# Reshaping a minibinder against a cupin protein

We start with a 64-residue minibinder that lays its first strand alongside a strand of its target, a cupin domain-containing protein from Pseudomonadota, and rests its first helix nearby. Every structure and outcome here comes from prediction, not measurement.

The target: MYPIIEFDRSETRSAAFLPWVDSENADLAKNAFFSRGFYYTRNDAHGAFAGEAELKAFDGPVDGLSVDLFLIVVAGEITITDAKGRVTKLAPGDTAAVPRGLKATWAQPAGTRIFFMLHADLPASPSVPVENADDLAVIVPKLDAALDPIDGPAADLILTSPHPTVGRKVIYTGADGRFSVGLWEASAYTRKLAAFGDYELMYFVQGEVEITNAIGESRLFHPHEPFIVDRGVSNAWKTTGYVRKVYCKVSPKPAV

The starting binder: DYDIEILKVKLRLRKKFKPLKAKIYPYRYHTKNGPKVYFVIEFPDGKYLVLVVPFEDLSKVKEL

Binder Arg28 and His30 make backbone hydrogen bonds to target Arg42, and His30 also to Asp44. Binder Tyr27 lies against target Phe38 and Tyr40, while Leu7, in the helix, meets target Tyr2 and Ile215. Each variant adds mutations to the current lead, our best binder so far.

## Tyrosine 27 to alanine, tyrosine 29 to histidine, tyrosine 48 to valine

The predicted effect is positive, and this variant becomes the current lead. Ala27 gives up a hydrogen bond to target Arg13 but still meets Phe38 and Tyr40. His29 preserves a hydrogen bond to the backbone of target Tyr39, while third-strand Val48 leaves target Leu18.

The binder shifts, bringing its own Tyr38 and Val40 onto target Phe38. Perhaps alanine makes room, though we cannot separate the three mutations.

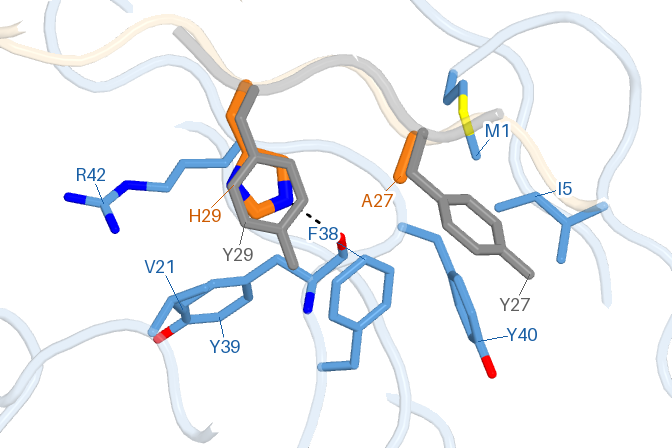
Binder positions 27 and 29, with old tyrosines gray, new alanine and histidine orange, and target residues including Phe38, Tyr39 and Tyr40 blue. These views use one predicted model apiece and draw its polar contacts as dashes; the text goes by what most predictions agree on, which may be fewer bonds.

## Leucine 7 to phenylalanine, arginine 28 to tyrosine, glutamate 42 to proline

Predicted affinity falls sharply, and no reliable placement emerges. In the current lead, Leu7 touches target Asn213 and Ile215, Arg28 pairs with the target strand, and Glu42 forms a salt bridge with target Arg13. Proline removes that charge and may also distort the binder's second strand.

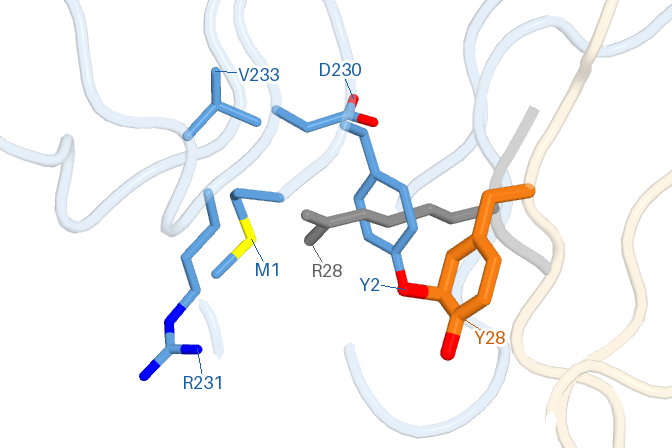
Arginine 28 to tyrosine, near target Asp230 and Val233.

## Isoleucine 6 to methionine, alanine 27 to methionine

This pair comes out far behind in the prediction. Met6 gains a helix contact with target Pro3, and Met27 still meets target Phe38 and Tyr40. But binder Tyr38 leaves Phe38, and Leu7 leaves target Asn213. The longer side chains may push the binder out of place.

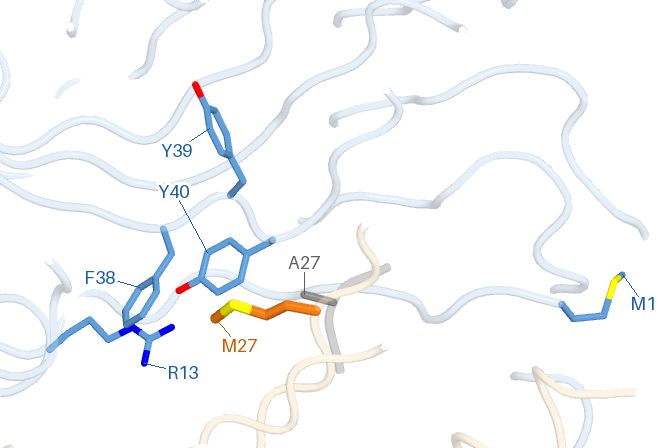
Alanine 27 to methionine, beside target Phe38 and Tyr40.

## Leucine 7 to valine, leucine 11 to isoleucine

These mutations are expected to reduce affinity greatly, and the binder's position becomes uncertain. Both leucines sit against target Ile215 in the current lead. Their replacements remain hydrophobic but branch closer to the backbone, which may suit both the helix and its packing less well.

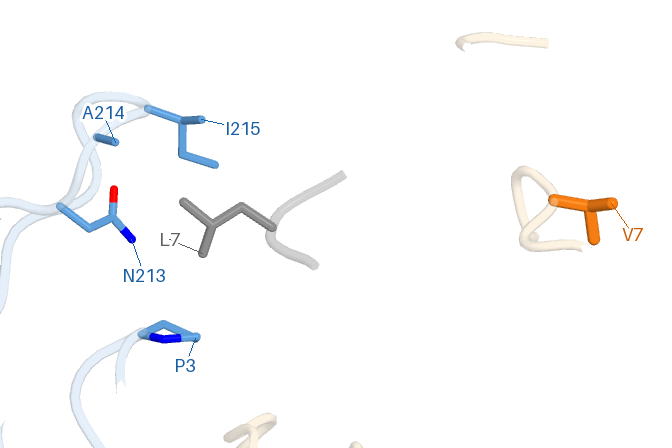
Leucine 7 to valine, overlaid on the earlier pose near target Asn213 and Ile215.

## Lysine 23 to glutamine, histidine 29 to leucine

By the score, this variant is far inferior, with no dependable pose. Lys23 only grazes target Glu6, whereas His29 bonds to the backbone of target Tyr39 and leans on Arg42. Leucine's side chain cannot hydrogen-bond, a plausible cause of the loss.

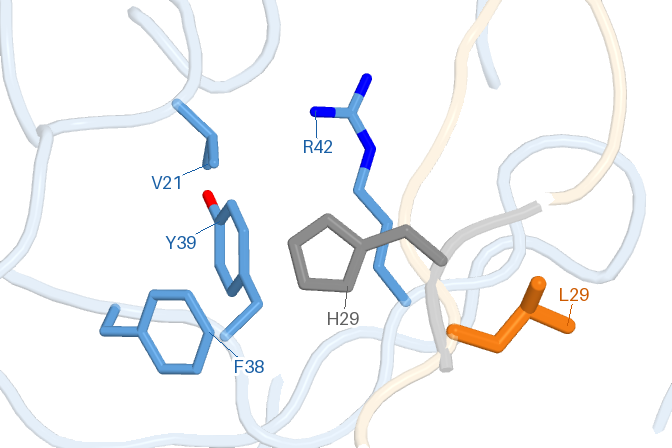
Histidine 29 to leucine, overlaid on the earlier pose near target Tyr39 and Arg42.

## Leucine 7 to glutamate, arginine 14 to tyrosine

Here the predicted effect is strongly negative, and the complex is poorly defined. Glutamate puts a charge where leucine meets the target's hydrophobic Ile215. Farther along the helix, tyrosine cannot reproduce Arg14's salt bridge to target Glu217. Either could hurt.

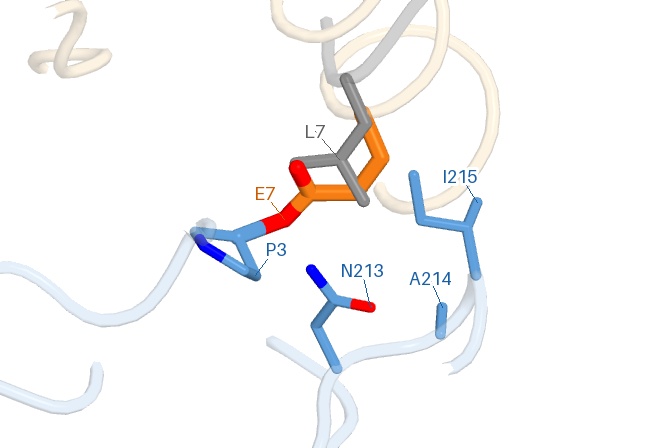
Leucine 7 to glutamate, near target Asn213 and Ile215.

## Proline 26 to valine, alanine 27 to asparagine

Predicted affinity falls steeply. Val26, like the proline, only brushes the target, and Asn27 stays against target Phe38 and Tyr40. Yet binder Tyr38 again loses Phe38, suggesting that even modest growth at position 27 disturbs this patch.

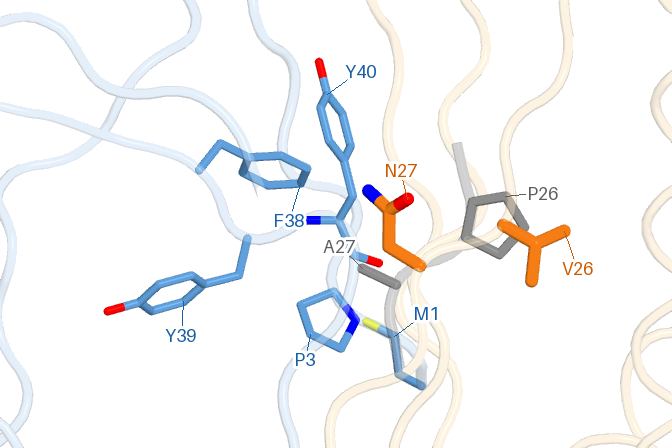
Proline 26 to valine and alanine 27 to asparagine, beside target Phe38 and Tyr40.

## Lysine 10 to arginine, lysine 32 to aspartate

The prediction is essentially unchanged, so the current lead stays. In the helix, Arg10 keeps lysine's salt bridge to target Glu217. In the loop, Asp32 loses the bridge to target Glu24 and just skims Asp44. That bridge may be dispensable, unless arginine compensates.

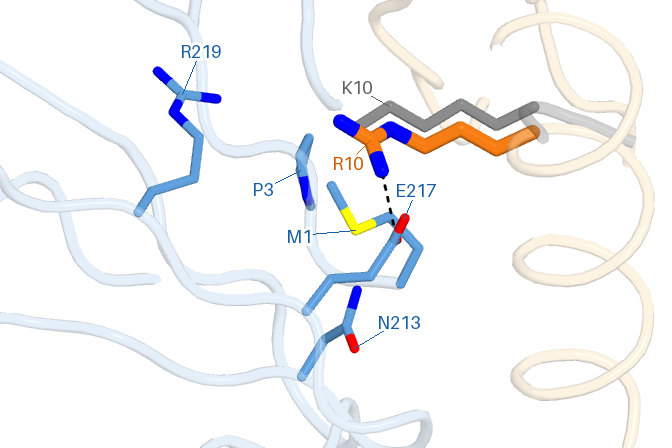
Lysine 10 to arginine, near target Glu217 and Arg219.

## Leucine 7 to glutamine, proline 26 to leucine

Predicted affinity rises, and we carry both mutations forward in the current lead. Gln7 retains leucine's packing against target Asn213 and Ile215 and adds a hydrogen bond to Asn213. Its neutral amide seems suited to this partly polar surface.

Leu26 hardly contacts the target, but binder Arg28 gains a backbone hydrogen bond to target Tyr40, so removing proline may let the strands pair further. Either mutation could explain the gain, which comes although Lys10 loses its bridge to target Glu217.

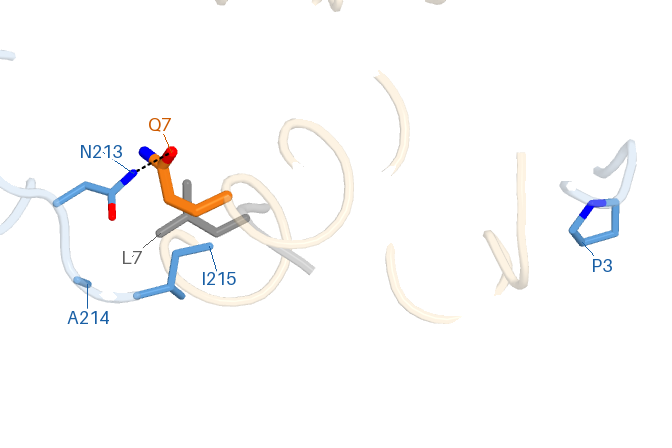
Leucine 7 to glutamine, near target Asn213 and Ile215.

## Alanine 27 to serine, arginine 28 to glycine, leucine 49 to valine

This variant lands far behind in the prediction, without a trustworthy placement. Glycine discards Arg28's salt bridge to target Asp230 and its packing against Val233, and may loosen the strand. Serine adds polarity beside the target's aromatic rings, while Leu49 has no lasting contact to lose.

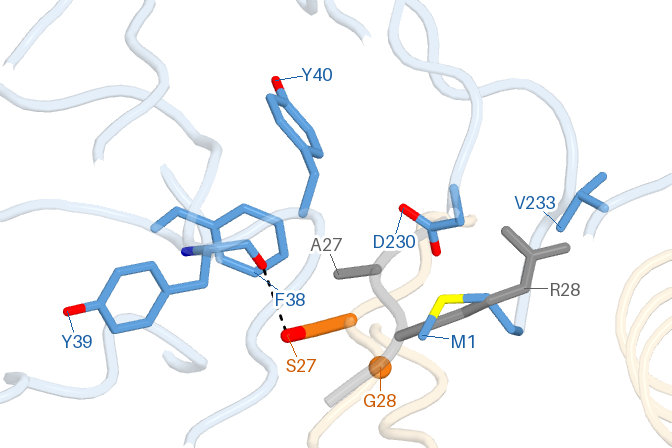
Alanine 27 to serine and arginine 28 to glycine, near target Tyr40 and Asp230.

## Tyrosine 25 to leucine, valine 61 to tyrosine

Together these are expected to reduce affinity. Neither original residue holds a steady target contact. Afterward, Leu25 in the first strand grazes target Asp8 and Tyr40, and loop residue Tyr61 stays clear. The pose shifts, but the contacts don't explain the loss.

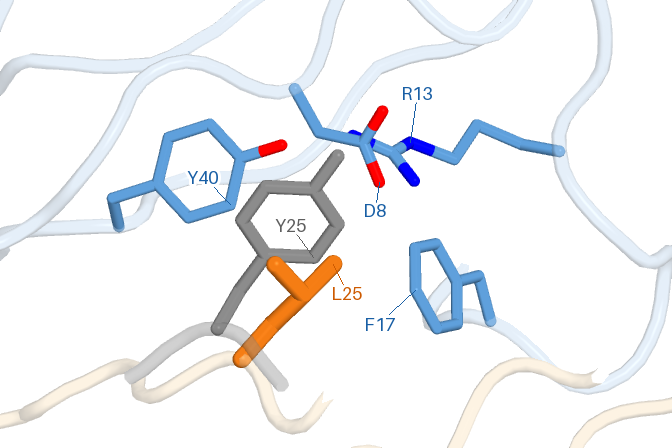
Tyrosine 25 to leucine, near target Asp8 and Tyr40.

## Leucine 26 to alanine, leucine 49 to glutamate, aspartate 57 to glutamate

The result is much inferior by the score. Ala26 touches the target only lightly, and positions 49 and 57 remain outside the interface. The binder moves, gaining contacts that include a salt bridge from Lys23 to target Asp8, but Gln7 loses its hydrogen bond to target Asn213 and Arg28 leaves target Val233. A charge at position 49 might unsettle the binder's own fold.

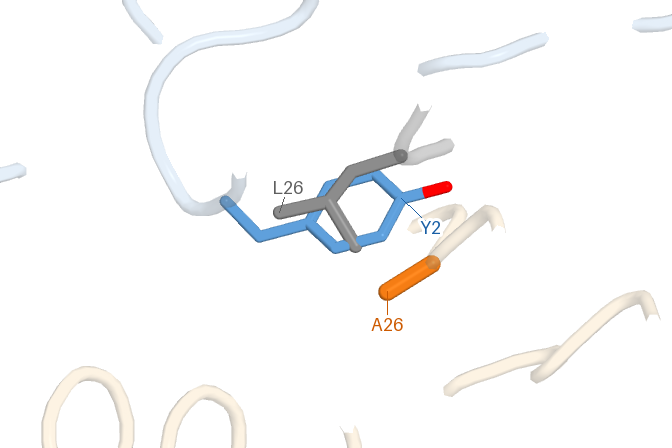
Leucine 26 to alanine, near target Tyr2.

## Leucine 13 to serine, arginine 14 to leucine, leucine 49 to glutamate

We see a large fall in predicted affinity and no credible pose. Replacing Arg14 removes its salt bridge to target Glu217. Neither original leucine steadily contacts the target, so their polar replacements may instead weaken the binder's internal packing.

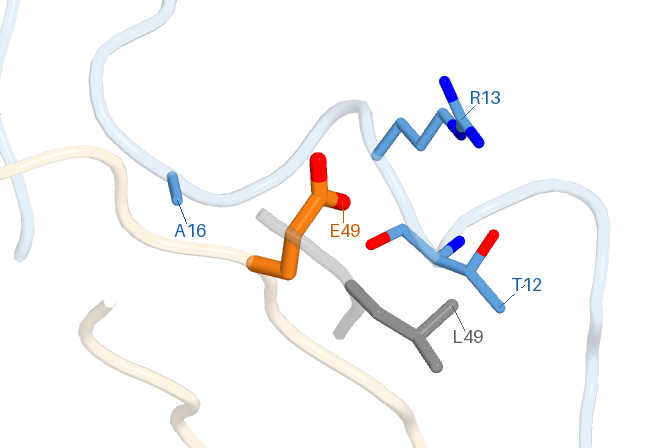
Leucine 49 to glutamate, overlaid on the earlier pose near target Thr12, Arg13 and Ala16.

## Tyrosine 25 to leucine, aspartate 45 to serine

The predicted effect is negative. Leu25 skims target Arg13 and Tyr40, while loop position 45 stays off the interface. Both variants containing Leu25 trail the current lead, hinting that tyrosine has a role these contacts don't reveal.

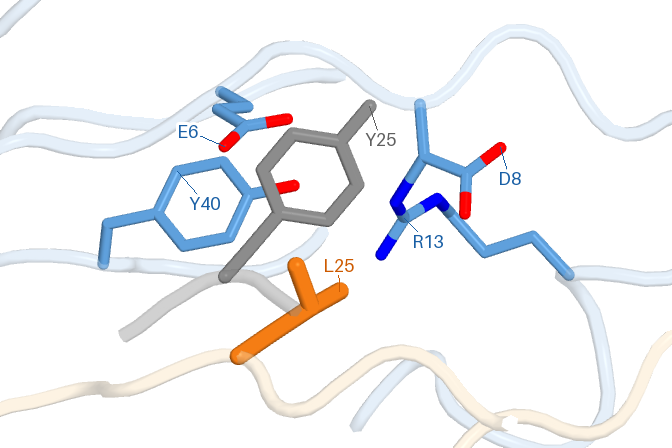
Tyrosine 25 to leucine, near target Arg13 and Tyr40.

## Arginine 14 to tyrosine, alanine 27 to tryptophan, glutamate 63 to methionine

In the prediction, this combination comes out far behind. Tyr14 loses the salt bridge to target Glu217, although binder Lys10 picks one up, and Met63 makes no lasting contact. Trp27 lies against target Phe38 and Tyr40, but binder Tyr38 and Arg28 lose their packing against Phe38 and Val233. Crowding is again a reasonable suspect.

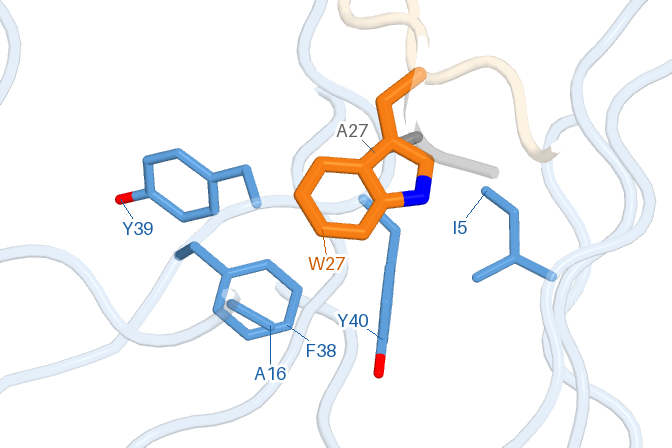
Alanine 27 to tryptophan, beside target Phe38 and Tyr40.

## Aspartate 3 to glutamate, valine 50 to lysine

Predicted affinity holds about level, and we keep the current lead. In the helix, Glu3 settles against target Val233, which aspartate only brushes, and third-strand Lys50 newly reaches target Leu18. Added contact does not necessarily improve a prediction.

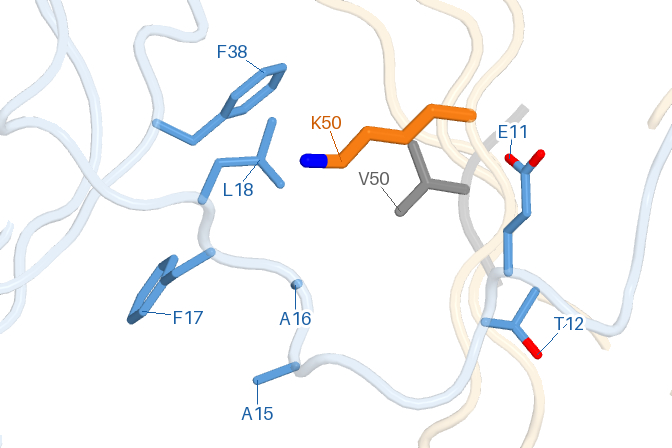
Valine 50 to lysine, near target Leu18 and Phe38.

## What this target wants

Our best design combines leucine 7 to glutamine, proline 26 to leucine, tyrosine 27 to alanine, tyrosine 29 to histidine and tyrosine 48 to valine. It is far superior to the start by the score, with a confidently predicted interface.

Its sequence: DYDIEIQKVKLRLRKKFKPLKAKIYLARHHTKNGPKVYFVIEFPDGKVLVLVVPFEDLSKVKEL

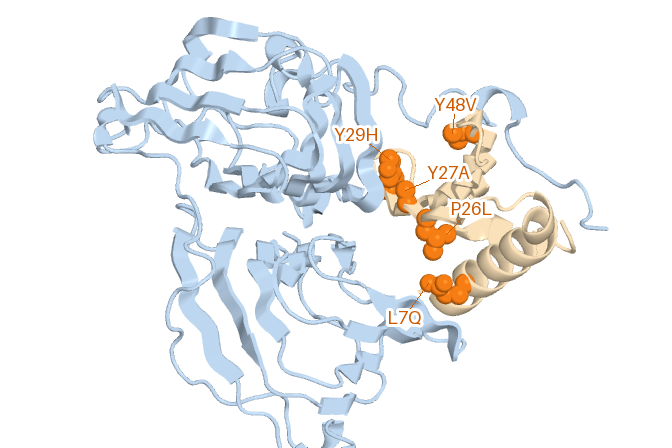
The final complex, with target pale blue, binder pale orange and mutated side chains as orange spheres.

The predictions favor a binder strand whose Arg28 and His30 pair with the backbone of target Tyr40, Arg42 and Asp44. Along it, they prefer alanine at 27, apparently leaving room for binder Tyr38 against target Phe38, arginine at 28 for target Asp230 and Val233, and a hydrogen-bond donor at 29 for target Tyr39. On the helix, they favor neutral glutamine at 7 for target Asn213, leucine at 11 for Ile215, and positively charged arginine at 14 for Glu217.

They disfavor larger residues at binder position 27, glycine at 28, leucine at 25 or 29, branching near the backbone at 7 and 11, and glutamate at 49. Because every variant combines mutations, each of these preferences remains an inference.